# Designing a nanobody against an AbiEii/AbiGii family protein

The target was a nucleotidyl transferase of the AbiEii/AbiGii toxin family, from Actinomycetota. Its site spanned helices, strands and loops, combining nonpolar side chains, accessible backbone and several acidic residues.

Target sequence: MLLDSYANAAADRRSKQNMLRFHRIWIGDPMETLRTEMAPALLKSNCDWATTGAGASLLMVPYLTEVTRIDLYVDAELMSNPTRLSSLLGARIVEHGQVIEVRELPTVMSVNGPVVEGIQVALPIRVYADLLAAGGRWAEAAQHLREDLGDRTQA

Starting nanobody, numbered sequentially along its 122 residues: QVQLQESGGGLVQAGGSLRLSCAASGTTSSINTMGWYRQAPGKERELVASIYGSIFKNYADSVKGRFTISRDNAKNTVYLQMNSLKPEDTAVYYCAVKLKRLSLREPPKDYWGQGTQVTVSS

The two are predicted to dock like this:
């Protein structure tokens, strides 16, 4: 199946990507912080970005009931400037104990996902692949998303 | 490069229904998202509903459960089924489309219809 082939290739590339790790204390819900603080700041930066992982899954299908980590793709300019990212996210760079993971956007197509409540979601097939690669509850969420992706893979 | 033609507005009694249609023509293969916005006198334009692809739908809280957005890919047409209409739904309704980004150097491109009046009498 083309979806599974895409997911396998995307998982392999993701495992090889550099990642920046950040920590912050949430005032309430991580998704509320993303919606009201981080997404607006990223939008004002004039750089391209999208969310993936559990947060993206929750915005698209209501399966996961708790999101404890925010996963983002940002353009190469932001990836090369961790201090600017730290400021935009209201977070500190860490080696471990991160609650925010940031990777470089794999392609321009990754910003062509839906926008939900002002939050740019990554391309749904990318979100599916990212959820599968993470395993556990995230892989379960991926199966709930898969039904919607069937419609999107048809011409 | 995309032209939008709206229809289906009008006058309706509270509790009634209307179905808005918006047909897209021109370079439609690059459409990413289609949606409906509305603007009441003295208020800012607000999102009513949007559809990404054929399945991912998003609604304003004020219309959830009453309005349904759908898309006919063969006709490049988006619909808004409006049920249980209330006087506060009175507004000019605008169709909008957002094109796919093919380059990060280009700004997003949005196209808007002319608007169609919906009036809900009590």
């Amino acid at each position: 199946m083309l979806l599974d082939s895409y997911a396998n290739a995307a998982a392999d590339r993701r495992s090889k990507q550099n990642m920046l790790r950040f920590h912050r204390i949430w005032i309430g819900d991580p998704m509320e912080t993303l919606r009201t603080e981080m997404a607006p700041a990223l939008l004002k930066s004039n750089c391209d970005w999208a969310t993936t992982g559990a947060g993206a899954s929750l915005l698209m299908v209501p399966y996961l009931t708790e999101v404890t980590r925010i996963d983002l793709y940002v353009d190469a300019e932001l990836m090369s400037n961790p201090t600017r990212l730290s400021s935009l996210l209201g977070a500190r760079i860490v080696e471990h104990g991160q609650v925010i993971e940031v990777r470089e956007l794999p392609t321009v197509m990754s910003v062509n996902g839906p926008v939900v409540e002002g939050i740019q979601v990554a391309l749904p097939i990318r979100v599916y692949a990212d959820l599968l690669a993470a395993g556990g509850r995230w892989a379960e969420a991926a199966q709930h998303l898969r039904e919607d992706l069937g419609d999107r893979t048809q011409a | 490069q995309v032209q939008l033609q709206e229809s289906g507005g009008g006058l309706v009694q509270a509790g009634g229904s209307l179905r808005l249609s918006c047909a897209a023509s021109g370079t439609t293969s690059s459409i990413n998202t289609m949606g409906w916005y509305r603007q009441a006198p003295g208020k800012e334009r607000e999102l009513v509903a949007s559809i990404y692809g054929s399945i991912f739908k998003n609604y304003a809280d004020s219309v959830k459960g009453r309005f349904t957005i759908s898309r006919d890919n063969a006709k490049n047409t988006v619909y808004l089924q409006m049920n249980s209409l209330k006087p506060e739904d009175t507004a000019v309704y605008y169709c909008a489309v957002k094109l796919k980004r093919l380059s990060l150097r280009e700004p997003p491109k949005d196209y808007w219809g002319q608007g169609t009046q919906v009036t809900v009498s009590s």

In the binder's CDR2 loop, Tyr52 lay along target residues 112 to 114, with Ile55 and Phe56 making further contacts. In CDR3, Arg101 and Leu104 both met target Asp48. All structures were modelled, and the binding outcomes were predicted from them rather than measured.

## Round 1: methionine at 101

Methionine in place of Arg101 ranked level with the starting design, which remained the incumbent, or best so far. The salt bridge to target Asp48 disappeared, while contact with Val111 and a backbone hydrogen bond to Asn112 survived. New interactions, including those of binder Arg105 with target Asp48 and Asp75, may have compensated.

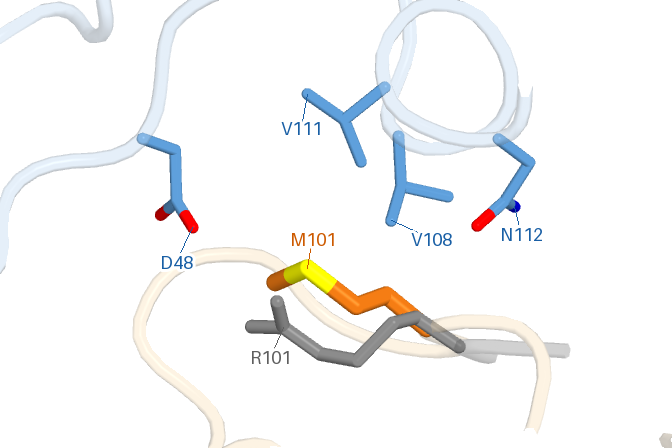
Methionine (orange) in place of Arg101 (gray), with target Asp48, Val111 and Asn112 (blue). Here and below, any dashes link polar atoms that lie close in one sampled model; a bond that most other predictions lack is treated as absent in the text.

## Round 2: proline at 52

Proline in place of Tyr52 brought a large predicted loss. The tyrosine had hydrogen-bonded to the backbone of target Asn112 and rested against Asn112, Gly113, Pro114 and Pro124. The variant could not be placed reliably, perhaps because proline lacks both the aromatic ring and the hydroxyl.

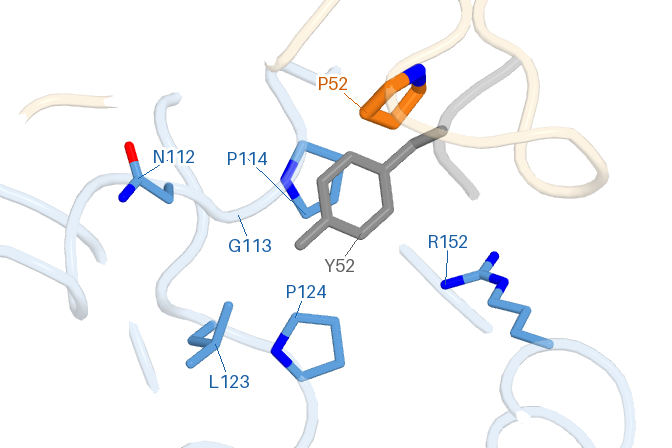
Proline in place of Tyr52, with target Asn112, Pro114 and Pro124.

## Round 3: arginine at 108

Arginine in place of Pro108, in CDR3, left the ranking essentially unchanged. The proline had made no consistent contact, whereas arginine hydrogen-bonded to target Asn112 and the Val111 backbone. Binder Phe56 meanwhile lost target Arg152, and the mutation was not kept.

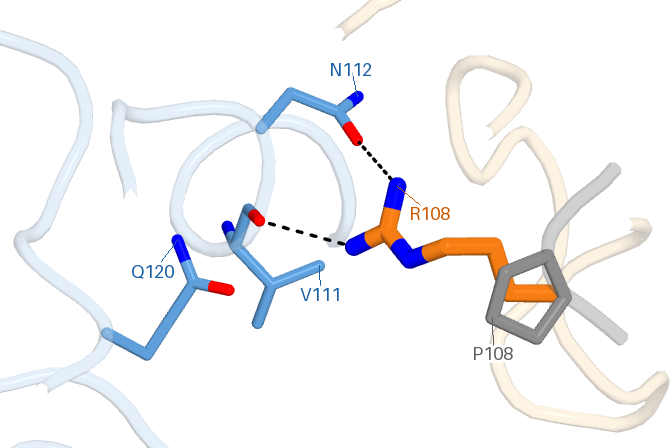
Arginine in place of Pro108, with target Val111, Asn112 and Gln120.

## Round 4: tryptophan at 55, arginine at 108

With tryptophan in place of Ile55 and arginine in place of Pro108, the design ranked higher and became the incumbent. Isoleucine had touched only target Asp148; the broad indole also reached nonpolar Pro124 and Leu149. The arginine merely grazed the target and had been neutral alone, so tryptophan probably supplied the gain.

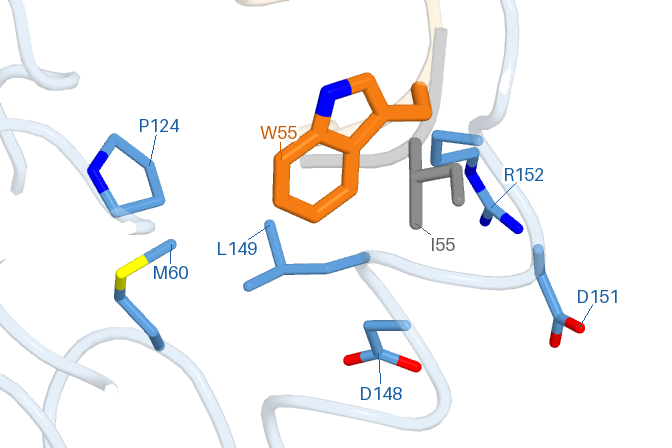
Tryptophan in place of Ile55, with target Pro124, Asp148 and Leu149.

## Round 5: proline at 104

Proline in place of Leu104 gave a predicted gain and was carried forward. It kept contact with target Val108 but left Asp48. Binder Leu102 now met target Met109, while binder Asn32 and Arg105 gained hydrogen bonds to target Gly113 and Asp48, respectively. By restricting the backbone, proline may have favored a better-fitting loop.

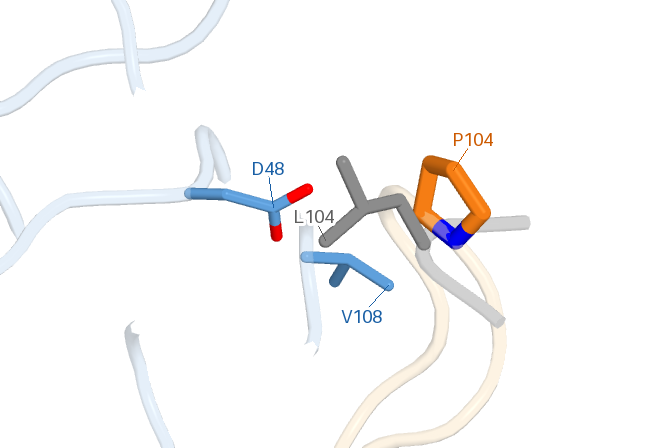
Proline in place of Leu104, with target Asp48 and Val108.

## Round 6: arginine at 52, glutamine at 56

Arginine in place of Tyr52, with glutamine in place of Phe56, ranked far lower. No dependable complex emerged. In the incumbent, Phe56 lay against target Met60, Pro114 and Val116, a nonpolar patch adjoining the tyrosine's site. Losing either ring could have been responsible.

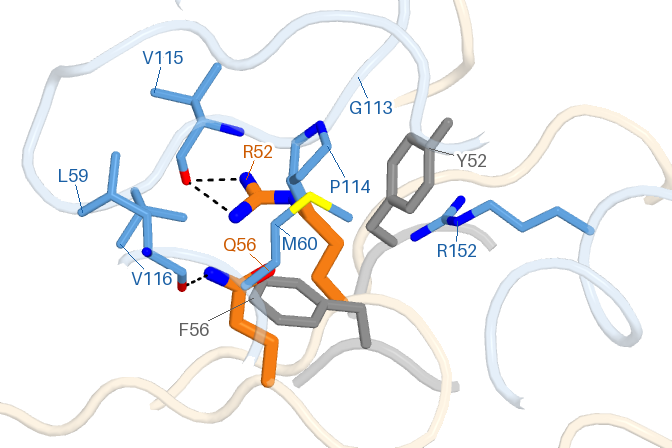
Arginine and glutamine in place of Tyr52 and Phe56, with target Met60, Pro114 and Val116.

## Round 7: tryptophan at 56, valine at 104

Tryptophan in place of Phe56 and valine in place of Pro104 produced a predicted loss. Both positions kept their partners, but binder Trp55 lost target Pro124, and binder Arg105 lost bonds to target Asp48 and Asp75. A new salt bridge from binder Arg108 to Asp48 apparently fell short of compensating. The two mutations' effects could not be separated.

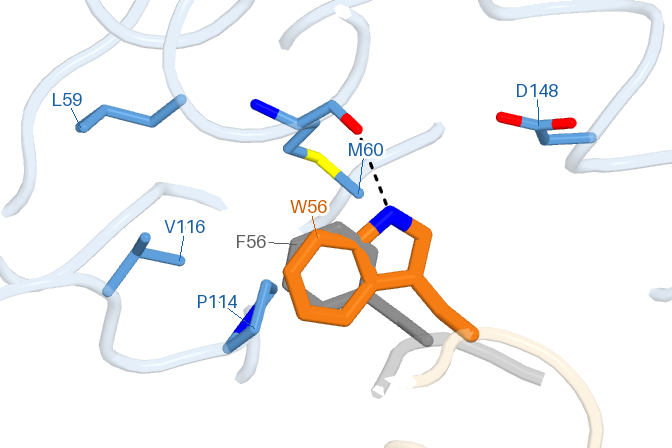
Tryptophan in place of Phe56, with target Met60, Pro114 and Val116.

## Round 8: arginine at 104

Arginine in place of Pro104 ranked about the same, so proline stayed. Contact with target Val108 persisted. Binder Arg105 lost its acidic partners, possibly offset by gains elsewhere with target Val116, Gln120 and Asp48. Proline's rigidity was evidently not the only route to this rank.

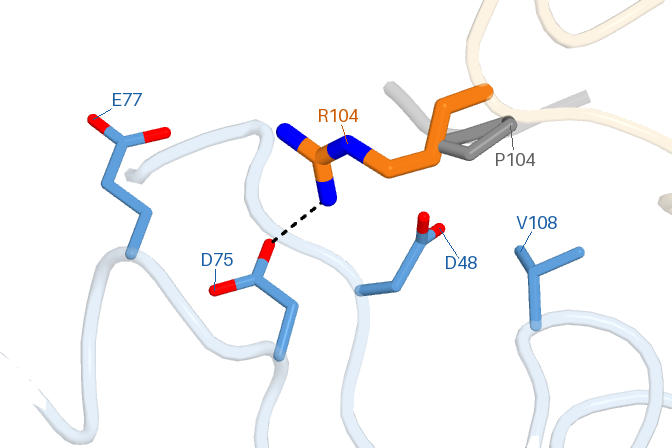
Arginine in place of Pro104, with target Asp48, Asp75, Glu77 and Val108.

## Round 9: leucine at 55

Leucine in place of Trp55 ranked lower. It retained target Asp148 and Arg152 but lost Met60, Pro124 and Leu149. The smaller side chain seemed unable to span this nonpolar surface, much like the original isoleucine.

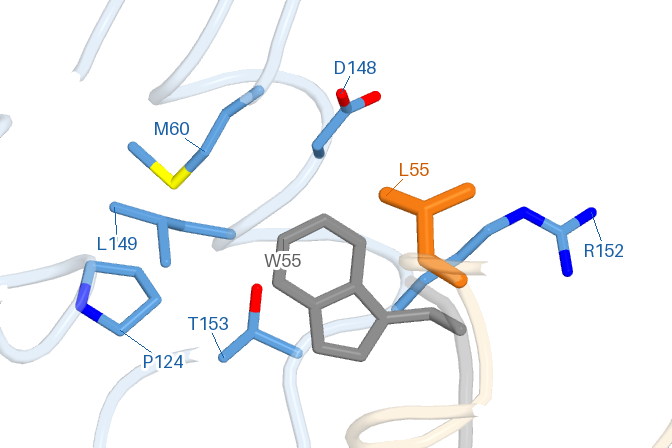
Leucine in place of Trp55, with target Met60, Pro124, Asp148 and Leu149.

## Round 10: aspartate at 55 and 56

Aspartate in place of both Trp55 and Phe56 caused a large predicted loss. The rings had covered the surface around target Met60, and without them the binding geometry was uncertain. Burying two carboxylates there, near target Asp148, was probably unfavorable.

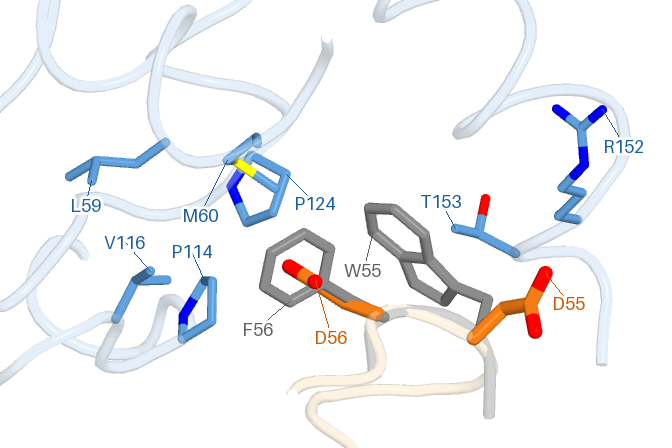
Aspartates in place of Trp55 and Phe56, overlaid on the incumbent's pose, with target Met60, Pro114 and Pro124.

## Round 11: tyrosine at 56

With tyrosine in place of Phe56, the design ranked far lower. The ring still met target Pro114 and Val116 but lost Met60. The added hydroxyl may have crowded this patch or shed water without finding a hydrogen-bond partner.

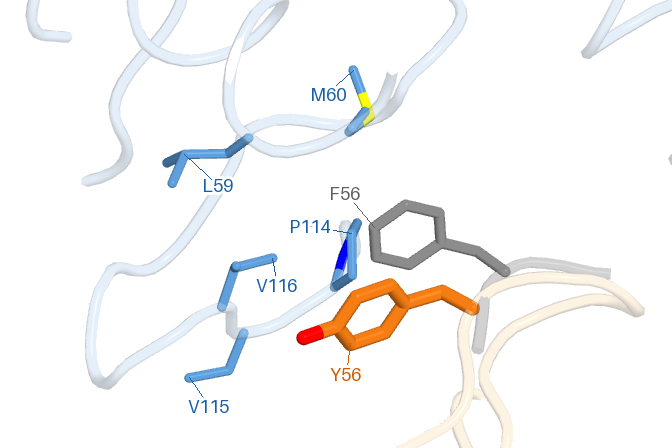
Tyrosine in place of Phe56, with target Met60, Pro114 and Val116.

## Round 12: lysine at 101

Lysine in place of Arg101 ranked higher and joined the incumbent. It preserved the salt bridge to target Asp48, the Val111 contact and the backbone bond to Asn112, and added contact with target Val108. Since uncharged methionine had earlier matched arginine, the gain plausibly reflected fit more than charge.

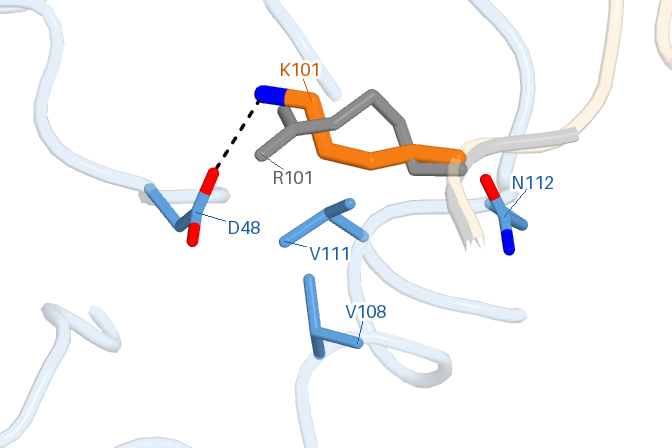
Lysine in place of Arg101, with target Asp48, Val108, Val111 and Asn112.

## Round 13: isoleucine at 52, asparagine at 105

Isoleucine in place of Tyr52, with asparagine in place of Arg105, led to a large predicted loss and no trustworthy placement. Arg105 had touched target Cys47, bonded through its backbone to Asp48 and formed a salt bridge with Glu77. Removing the tyrosine may have sufficed, but neither mutation was tested alone.

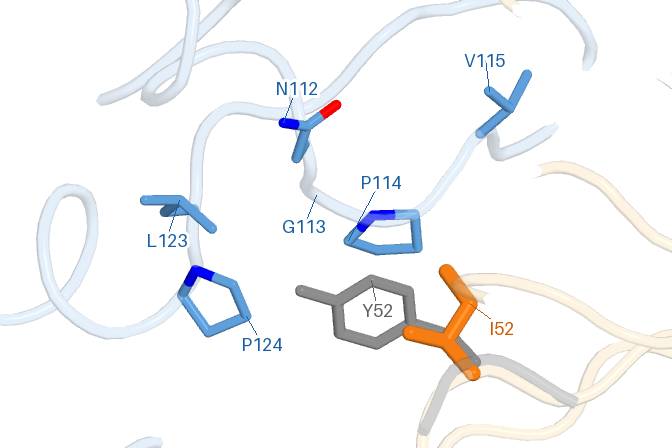
Isoleucine in place of Tyr52, overlaid on the incumbent's pose, with target Asn112, Pro114 and Pro124.

## Round 14: glutamine at 56

Glutamine in place of Phe56, now alone, ranked far lower, and the binder's position was unresolved. A flexible, polar amide presumably could not replace the ring against target Met60, Pro114 and Val116.

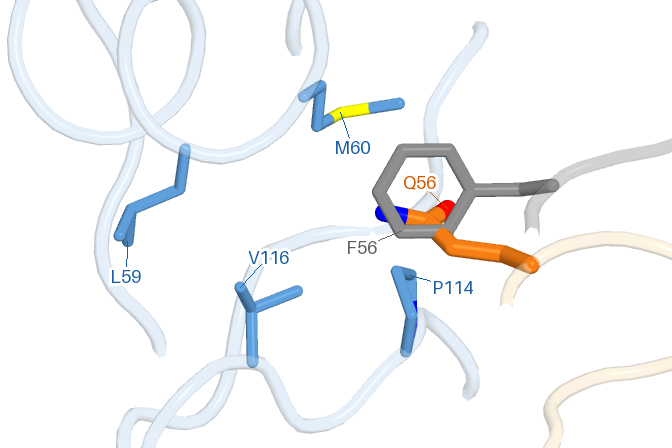
Glutamine in place of Phe56, with target Met60, Pro114 and Val116.

## Round 15: serine at 52, tryptophan at 56

Pairing serine in place of Tyr52 with tryptophan in place of Phe56 gave a large predicted loss. Serine touched only target Pro114, apparently too short to reach the Asn112 backbone. The new tryptophan traded target Val116 for Pro124 and Leu149, while binder Trp55 lost Pro124. Either mutation could have contributed.

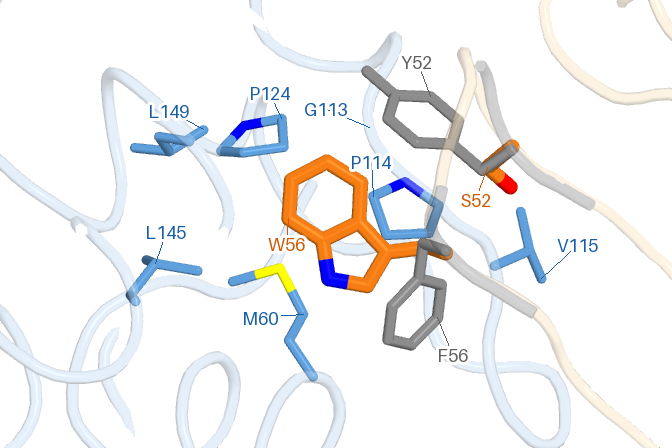
Serine and tryptophan in place of Tyr52 and Phe56, with target Met60, Pro114, Pro124 and Leu149.

## Round 16: glycine at 52

Glycine in place of Tyr52 ranked far lower and yielded no convincing complex. That flexible glycine fared like rigid proline pointed to the missing tyrosine contacts as the common cause.

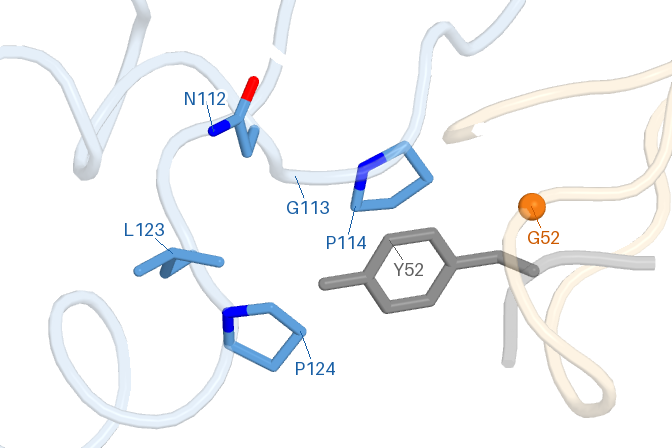
Glycine in place of Tyr52, with target Asn112, Pro114 and Pro124.

## Round 17: isoleucine at 102

Isoleucine in place of Leu102, in CDR3, made no appreciable difference to the ranking, and leucine stayed. Both isomers touched target Met109, suggesting that this contact tolerated either branching pattern.

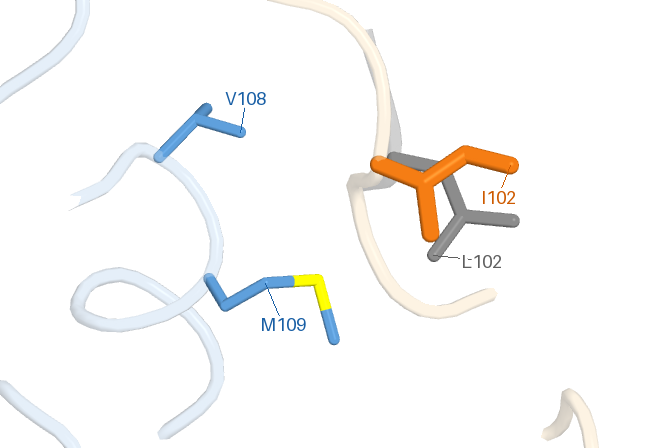
Isoleucine in place of Leu102, with target Val108 and Met109.

## The final design and what the predictions favored

The best design carried tryptophan in place of Ile55, lysine in place of Arg101, proline in place of Leu104 and arginine in place of Pro108. It ranked far higher than the start, with a confidently predicted interface.

Final sequence: QVQLQESGGGLVQAGGSLRLSCAASGTTSSINTMGWYRQAPGKERELVASIYGSWFKNYADSVKGRFTISRDNAKNTVYLQMNSLKPEDTAVYYCAVKLKKLSPREPRKDYWGQGTQVTVSS

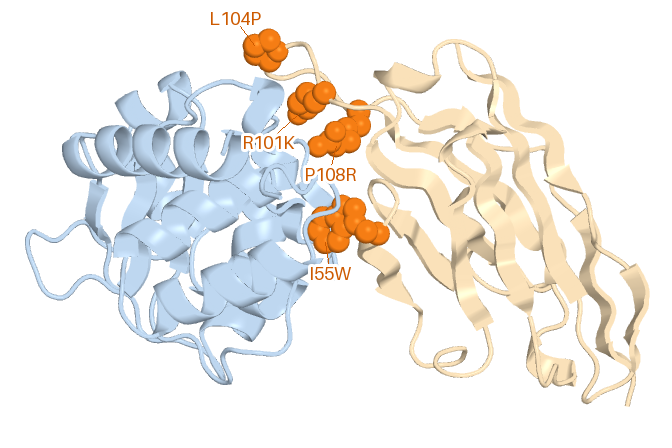
The final complex, with the target pale blue, the binder pale orange and mutated side chains as orange spheres.

The predictions favored three distinct aromatic residues in CDR2: Tyr52 to bond to the target's Asn112 backbone, Trp55 to span target Met60, Pro124 and Leu149, and Phe56 to cover target Met60, Pro114 and Val116. In CDR3, they favored lysine at 101 beside target Asp48, either leucine or isoleucine at 102, and proline or arginine at 104. Binder Arg105 and Arg108 supplied polar contacts whose individual benefit was not established. The changes to avoid were replacing Tyr52, shrinking Trp55 and adding polarity at 56, even a single hydroxyl.